Designing a minibinder against a Nitratiruptor DUF1425 protein

A phenylalanine sits in a loop of the target, a DUF1425 domain-containing protein from an unclassified Nitratiruptor, with two aspartates just before it in the chain. The binder facing it has 67 residues.

Target sequence, possibly one domain of the protein: MKRWLIALSVLFLLTGCAKSVSNETISNPDRNIVKNSYLEQKVEILDHHTRYTNGLLEAMVQLHNKTKDFQDLEYRFIWLDSDGFVAEKEPWQPLTLNGLETTQVNSIAHTPNATDFKFEIRQKQ

Starting binder: DPEIERRVDKIAKKLREEGDPDESLEIPVPRENADIVAELLRKRGLSPSYSESEDDEDYVFLEVRRQ

Co-folded model of the target and the binder:
């Protein structure tokens, strides 16, 4: 009984060391959305999720234009393998969001090696 | 930093397994660690280069190949 209580305390202390997150960032897929301070003022990511479609990873990202102005953007999906290496980089694709528009974009990896993704968005060049 | 060293070892191992010396790997690395990871890769005789998404504040992509 004493060892059980001590084990619970040690578990909480280990979870309190979340500062090791920087190491998880090197190989960690939990950062699916590439941050952009300029665009975060104008466009927000409302949701993202994945599913498997015919053995291939599909990712879906929901975007919202926070402004009343058009936003001419480009986006792409970058597919990662289980070791965190880039398995596939999709080309940039155009996306125009009307004022206050909410929309969803999605893509399916072309390789079964993909187990995670990153999503990038930028102002159209 | 032993965890960064472990990650660099994994990159080097995977490059050795490719078999084609002209092949490269690309991996996202936190921006704060990119310079040290690149330096450690160079010390091992590898050729890292930055391939960066525009305006990304959190990480960079390193492209790594054999010299």

Every structure and every shift in binding described here comes from computation, with nothing measured. Each round mutates the incumbent, the best binder so far, and is judged against it.

Round 1. What follows from Arg7 to Glu and Lys10 to Met in the first helix, with Phe61 to Met in the third strand?

Prediction: The variant underperforms badly in silico and cannot be placed reliably. Arg7 had hydrogen-bonded to the backbone of target Asp83, Lys10 had grazed target Asp83 and Phe85, and Phe61 had rested on target Ile78 and Val86. Making the helix more negative beside an aspartate may hurt, as may losing the ring.

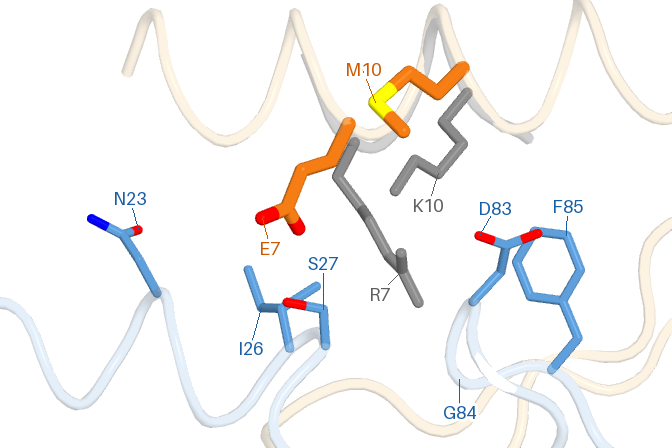
Arg7 to Glu and Lys10 to Met, overlaid on the earlier pose near target Asp83, Gly84 and Phe85, with old side chains gray, new ones orange and target residues blue. Dashes in these pictures mark polar contacts in a single prediction; the text follows the consensus of the predictions, so the two can differ.

Round 2. How does Glu57 to Leu, in a binder loop, fare?

Prediction: It outperforms the start in silico and becomes the incumbent. Glu57 hydrogen-bonded to target Ser37, whereas leucine lies against target Val34 and Asn36. The pose shifts, and binder Asp56 takes over the bonding to Ser37, so the loop seems to gain nonpolar contact while keeping its polar anchor.

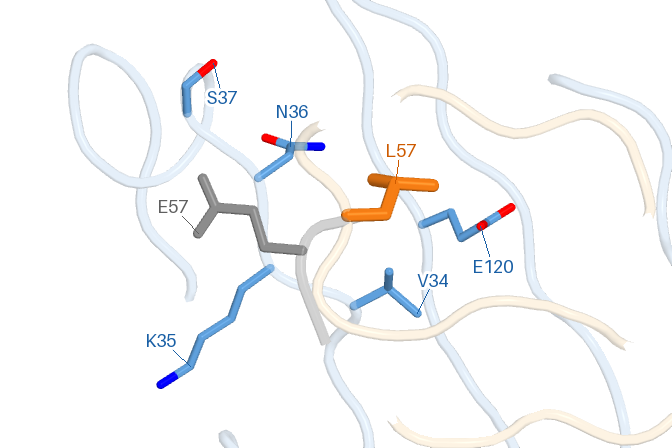
Glu57 to Leu beside target Val34, Asn36 and Ser37.

Round 3. What about Ile11 to Gly and Lys14 to Glu in the first helix, plus Asp58 to Thr in the loop?

Prediction: In silico this underperforms by a wide margin, with no dependable pose. Ile11 and Lys14 had covered target Phe85, Lys14 had paired with target Asp83, and Asp58 had hydrogen-bonded to target Lys35. Glycine removes a side chain and tends to loosen helices, while glutamate reverses a complementary charge. Either could contribute.

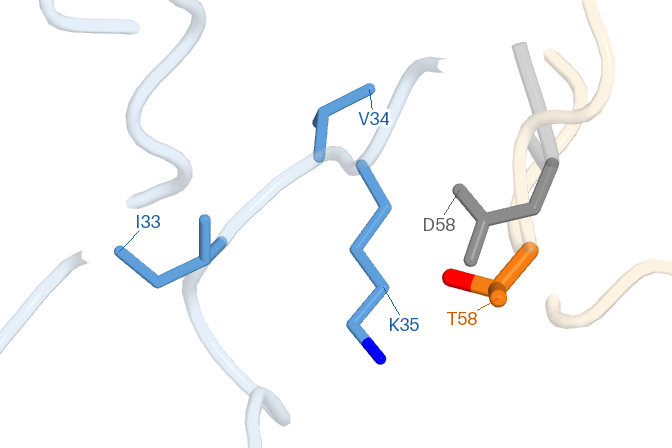
Asp58 to Thr near target Ile33, Val34 and Lys35.

Round 4. What does Glu54 to Met do in the same loop?

Prediction: It roughly ties in silico, and the incumbent stays. Glu54 only brushed target Arg122, and methionine finds no lasting partner in a shifted pose. The position appears peripheral.

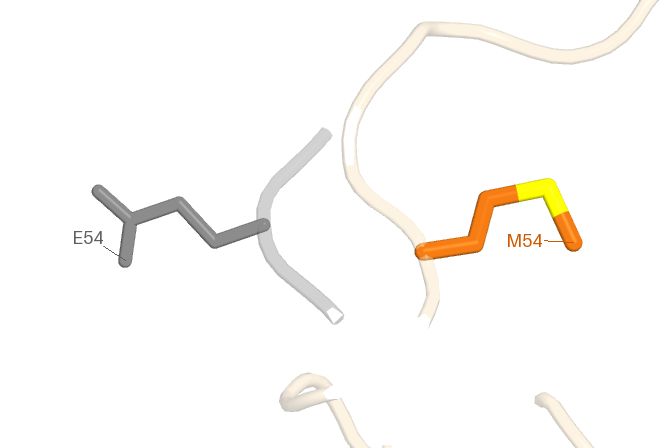
Glu54 to Met, with the old binder overlaid on the new pose and no target residue near enough to draw.

Round 5. And Glu26 to Arg, in the first strand?

Prediction: This mutation severely underperforms in silico, leaving the pose uncertain. Glu26 had lain against target Val86, bonded to it backbone to backbone, and formed a salt bridge with target Lys89. Arginine probably turns that attraction into repulsion.

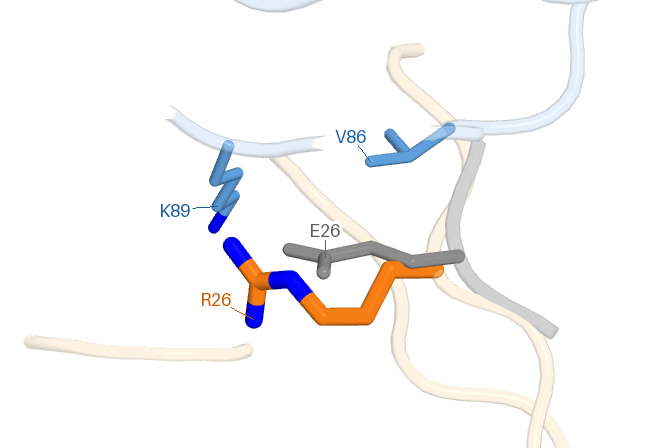
Glu26 to Arg, overlaid on the earlier pose by target Val86 and Lys89.

Round 6. How does Pro28 to His, further along that strand, compare?

Prediction: It underperforms heavily in silico, and no trustworthy complex emerges. Proline had nestled against target Leu80 and Lys118. Its compact ring also restrains the backbone, so the larger, polar histidine may spoil both fit and shape.

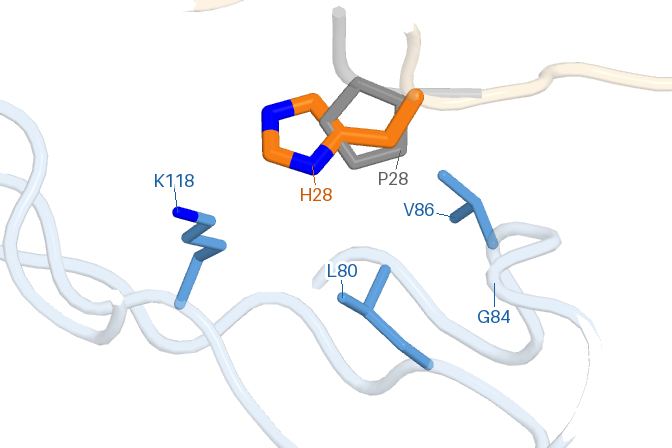
Pro28 to His among target Leu80, Val86 and Lys118.

Round 7. What comes of combining Ile27 to Asn, Pro28 to Lys and Leu57 to Arg?

Prediction: The combination underperforms drastically in silico, without a settled pose. Ile27 had touched target Phe85, Pro28 target Leu80 and Lys118, and Leu57 target Val34 and Asn36. Each nonpolar side chain becomes polar or charged, so the blame cannot be divided.

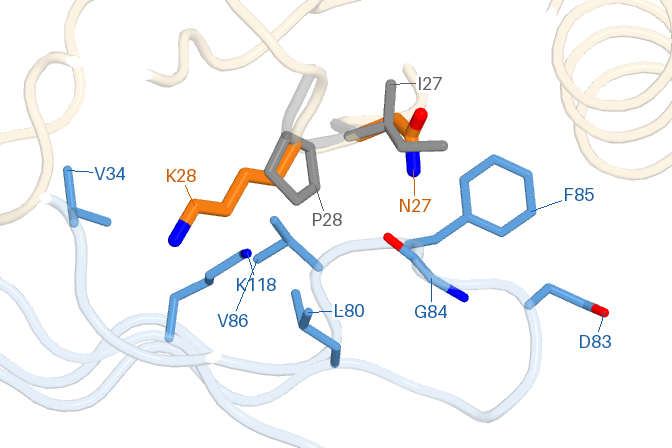
Pro28 to Lys and Ile27 to Asn, overlaid on the earlier pose near target Leu80, Phe85 and Lys118.

Round 8. What happens with Leu25 to Ser and Glu26 to Gly in the first strand?

Prediction: The pair underperforms in silico. Leu25 leaned on target Phe85, but serine merely skims target Val86. In the shifted pose, glycine keeps the backbone bond to Val86 while losing the packing there and the salt bridge to target Lys89. Backbone pairing apparently needs support from side chains.

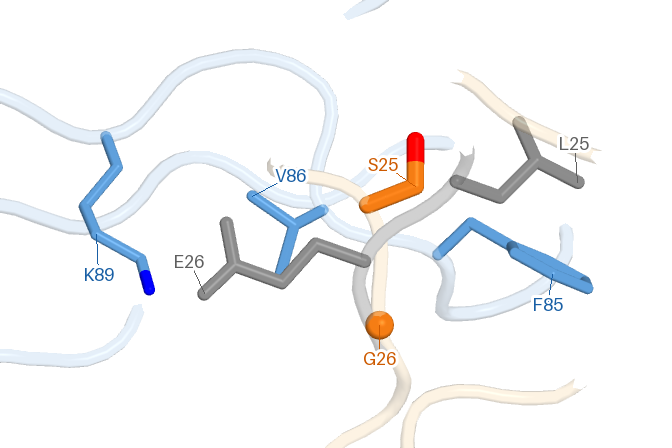
Glu26 to Gly and Leu25 to Ser beside target Phe85, Val86 and Lys89.

Round 9. Where does Pro28 to Arg lead?

Prediction: The variant greatly underperforms in silico, and its placement is unresolved. A long, positive side chain replaces the ring that met target Leu80 and Lys118. Charge repulsion may contribute, but the histidine result suggests that losing proline's shape matters too.

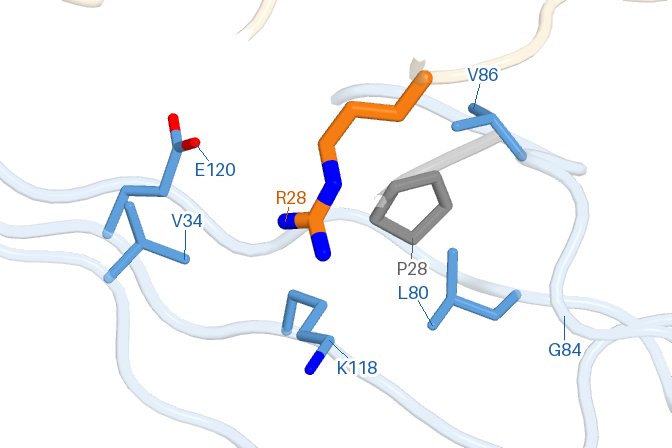
Pro28 to Arg near target Leu80, Lys118 and Glu120.

Round 10. How do Pro28 to Val, Asp58 to Asn and Tyr59 to Gln fare together?

Prediction: They underperform sharply in silico, yielding no credible pose. Pro28 and Tyr59 had both pressed on target Lys118, while Asp58 held target Lys35. Even a small nonpolar residue may be no substitute for proline, although the accompanying mutations cloud that inference.

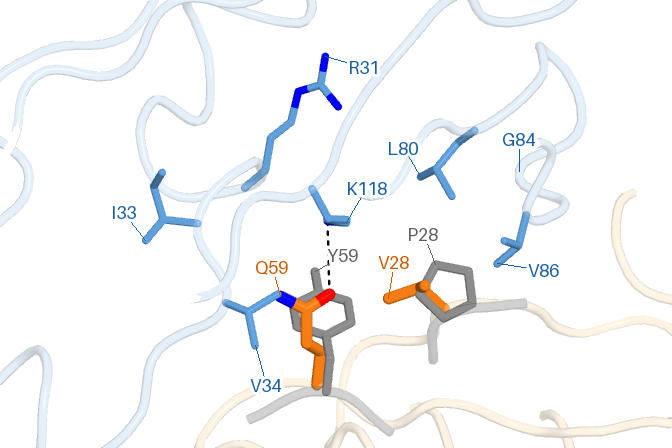
Pro28 to Val and Tyr59 to Gln near target Val34, Leu80 and Lys118.

Round 11. What is the effect of Lys14 to Arg in the helix and Asp56 to Tyr in the loop?

Prediction: This design far outperforms the incumbent in silico and replaces it. Lysine paired with target Asp83, whereas arginine's broad charged tip reaches both Asp81 and Asp83, still resting on target Phe85. Like aspartate, Tyr56 touches target Asn36, but it adds packing on target Tyr38 and now bonds to target Ser37 backbone to backbone. The pose shifts, bringing binder Phe61 against target Lys89. Either mutation, or both, could supply the gain.

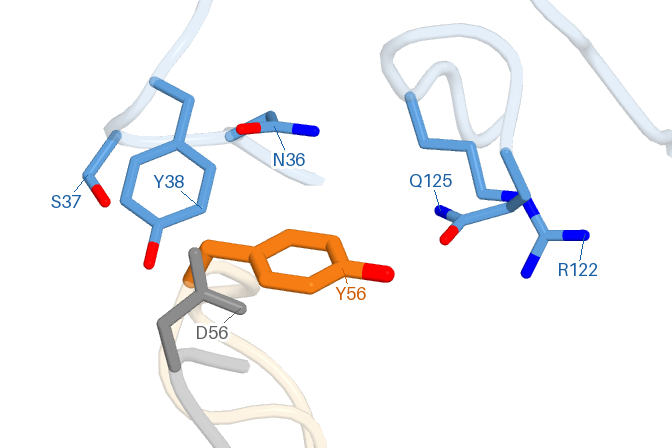
Asp56 to Tyr beside target Asn36, Ser37 and Tyr38.

Round 12. What results from Leu25 to Ile, Glu26 to Tyr and Tyr56 to Asn?

Prediction: The variant underperforms steeply in silico and adopts a different pose. Ile25 still meets target Phe85. Tyr26, however, abandons target Val86 and Lys89 for Leu80 and Lys118, and its backbone bonds to target Gly84. Asn56 loses tyrosine's hold on target Asn36 through Tyr38. The altered strand pairing and detached loop residue are both plausible causes.

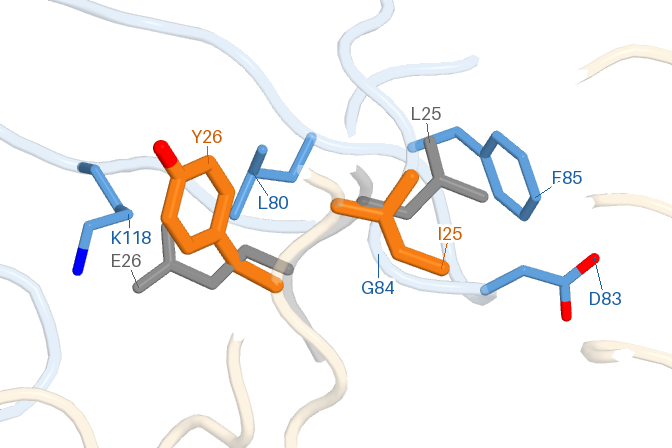
Glu26 to Tyr and Leu25 to Ile near target Leu80, Gly84, Phe85 and Lys118, with the old binder overlaid on the new pose.

Round 13. What about Ile11 to Val, Glu26 to Trp and Ile27 to Val?

Prediction: In silico, the set underperforms. Both valines maintain contact with target Phe85. Tryptophan keeps the packing and backbone bond with target Val86 but cannot form a salt bridge with target Lys89. As the pose shifts, binder Glu52 also loses its bridges to target Arg76 and Lys89. New helix bonds to target Asp83 and Gly84 seem insufficient compensation.

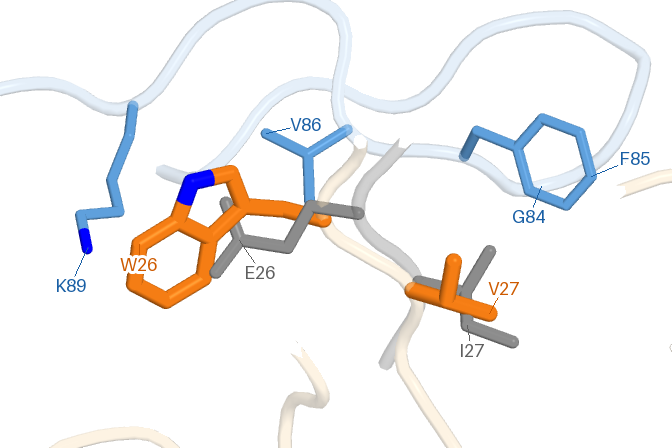
Glu26 to Trp and Ile27 to Val by target Phe85, Val86 and Lys89.

Round 14. How does Tyr56 to Glu perform alone?

Prediction: It underperforms by a long way in silico. Glutamate still touches target Asn36 but gives up the Tyr38 packing and the Ser37 backbone bond, a loss not offset by a new bridge between binder Glu54 and target Arg122. This suggests that tyrosine's broad ring helps seat the loop.

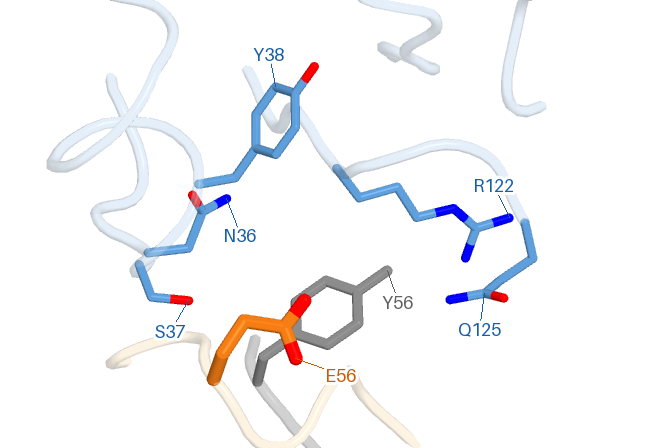
Tyr56 to Glu beside target Asn36, Ser37 and Tyr38.

Round 15. And Asp58 to Asn alone?

Prediction: The two designs are about level in silico, so the incumbent remains. Asparagine stays on target Lys35 and adds a hydrogen bond to the backbone of target Ile33. The main-chain pairing with Lys35 passes to binder Leu57, while Tyr56 trades target Asn36 through Tyr38 for Val34. These exchanges may cancel out, and the negative charge looks dispensable.

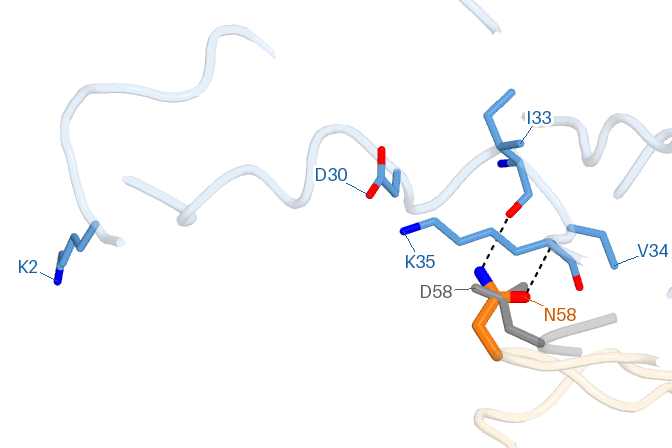
Asp58 to Asn near target Ile33, Val34 and Lys35.

Round 16. What follows from Glu32 to Tyr in the second helix, with Tyr56 to Ser and Leu57 to Lys?

Prediction: The variant underperforms in silico. Binder position 32 has no stable target contact either way. Ser56 only grazes target Val34 through Asn36, losing tyrosine's contact with target Tyr38. Lys57 leaves target Val34 but gains a salt bridge to target Glu40 and a backbone bond to target Lys35. The new polar contacts apparently cannot repay the lost packing.

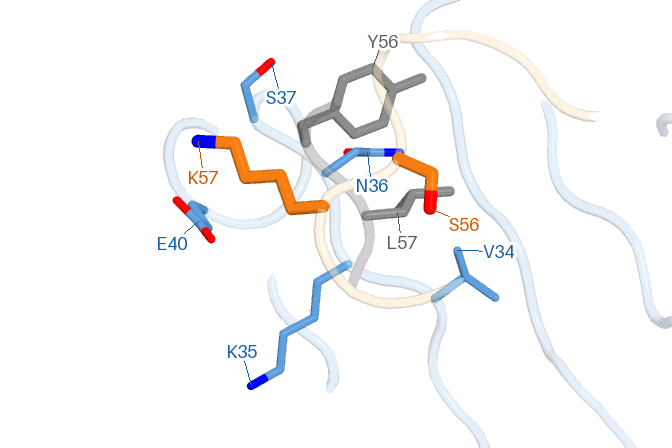
Leu57 to Lys and Tyr56 to Ser near target Val34 through Ser37 and Glu40, with the old binder overlaid on the new pose.

Round 17. What does Ile11 to Val do by itself?

Prediction: Valine outperforms isoleucine in silico and is carried forward. Both rest on target Phe85, so the contacts do not explain the gain. The result does suggest that this mutation was not the liability in round 13.

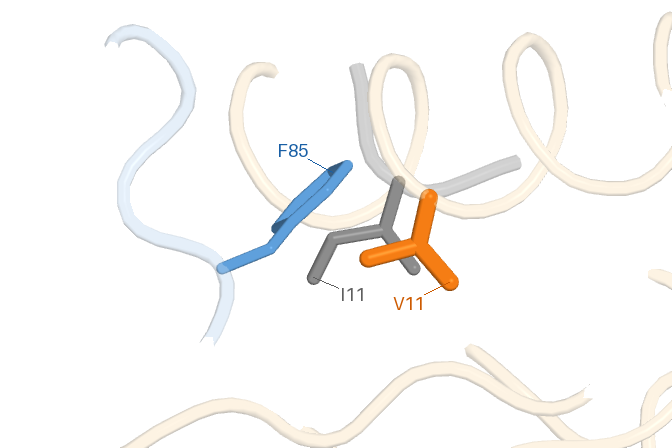
Ile11 to Val against target Phe85.

Round 18. How do Asp1 to Ser, Arg7 to Met and Asp58 to Asn compare?

Prediction: Together they outperform the incumbent in silico, and all are kept. Position 1 stays clear of the target, and Asn58 preserves aspartate's bonds to target Lys35. Arg7 had only brushed target Gly84, whereas methionine settles on target Phe85, joined by binder Lys10. Fuller burial of that ring is a plausible explanation, though Met7 is never tested alone.

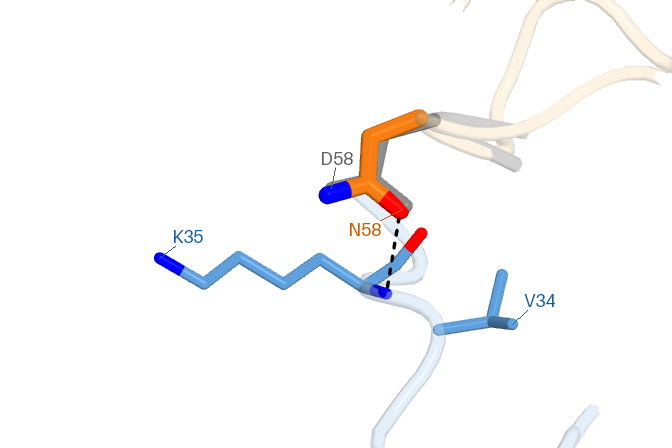
Asp58 to Asn beside target Val34 and Lys35.

This design is the overall best, far outperforming the start in silico with a confidently modelled interface. It carries Ser1, Met7, Val11, Arg14, Tyr56, Leu57 and Asn58.

Final binder: SPEIERMVDKVAKRLREEGDPDESLEIPVPRENADIVAELLRKRGLSPSYSESEDYLNYVFLEVRRQ

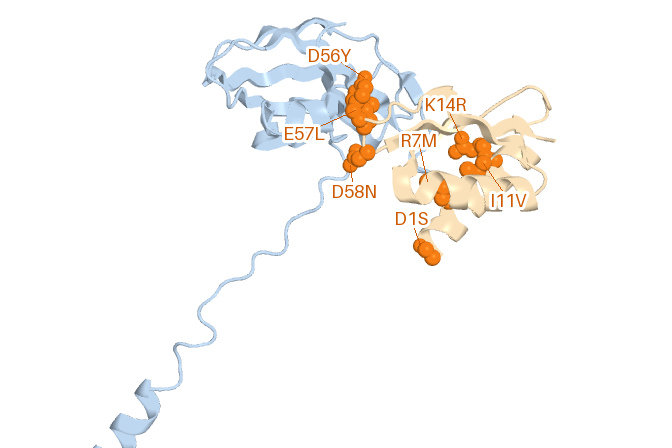
The final complex, with the target pale blue, the binder pale orange and side chains that differ from the start as orange spheres.

The predictions favor a binder that surrounds target Phe85 with nonpolar side chains, here Met7, Val11, Leu25 and Ile27, and offers a positive residue such as Arg14 to target Asp81 and Asp83. Along the first strand they favor Glu26, pairing with target Val86 and Lys89, and Pro28 against target Leu80 and Lys118. Binder Glu52, Tyr59 and Phe61 add salt bridges and aromatic packing nearby, though none is tested alone.

In the binder loop, the predictions favor tyrosine at 56 against target Tyr38, leucine at 57 against target Val34 and Asn36, and aspartate or asparagine at 58 bonding to target Lys35. They weigh against replacing Pro28, removing the negative charge at 26, making the first helix more acidic, or exchanging Tyr56 for a smaller polar residue.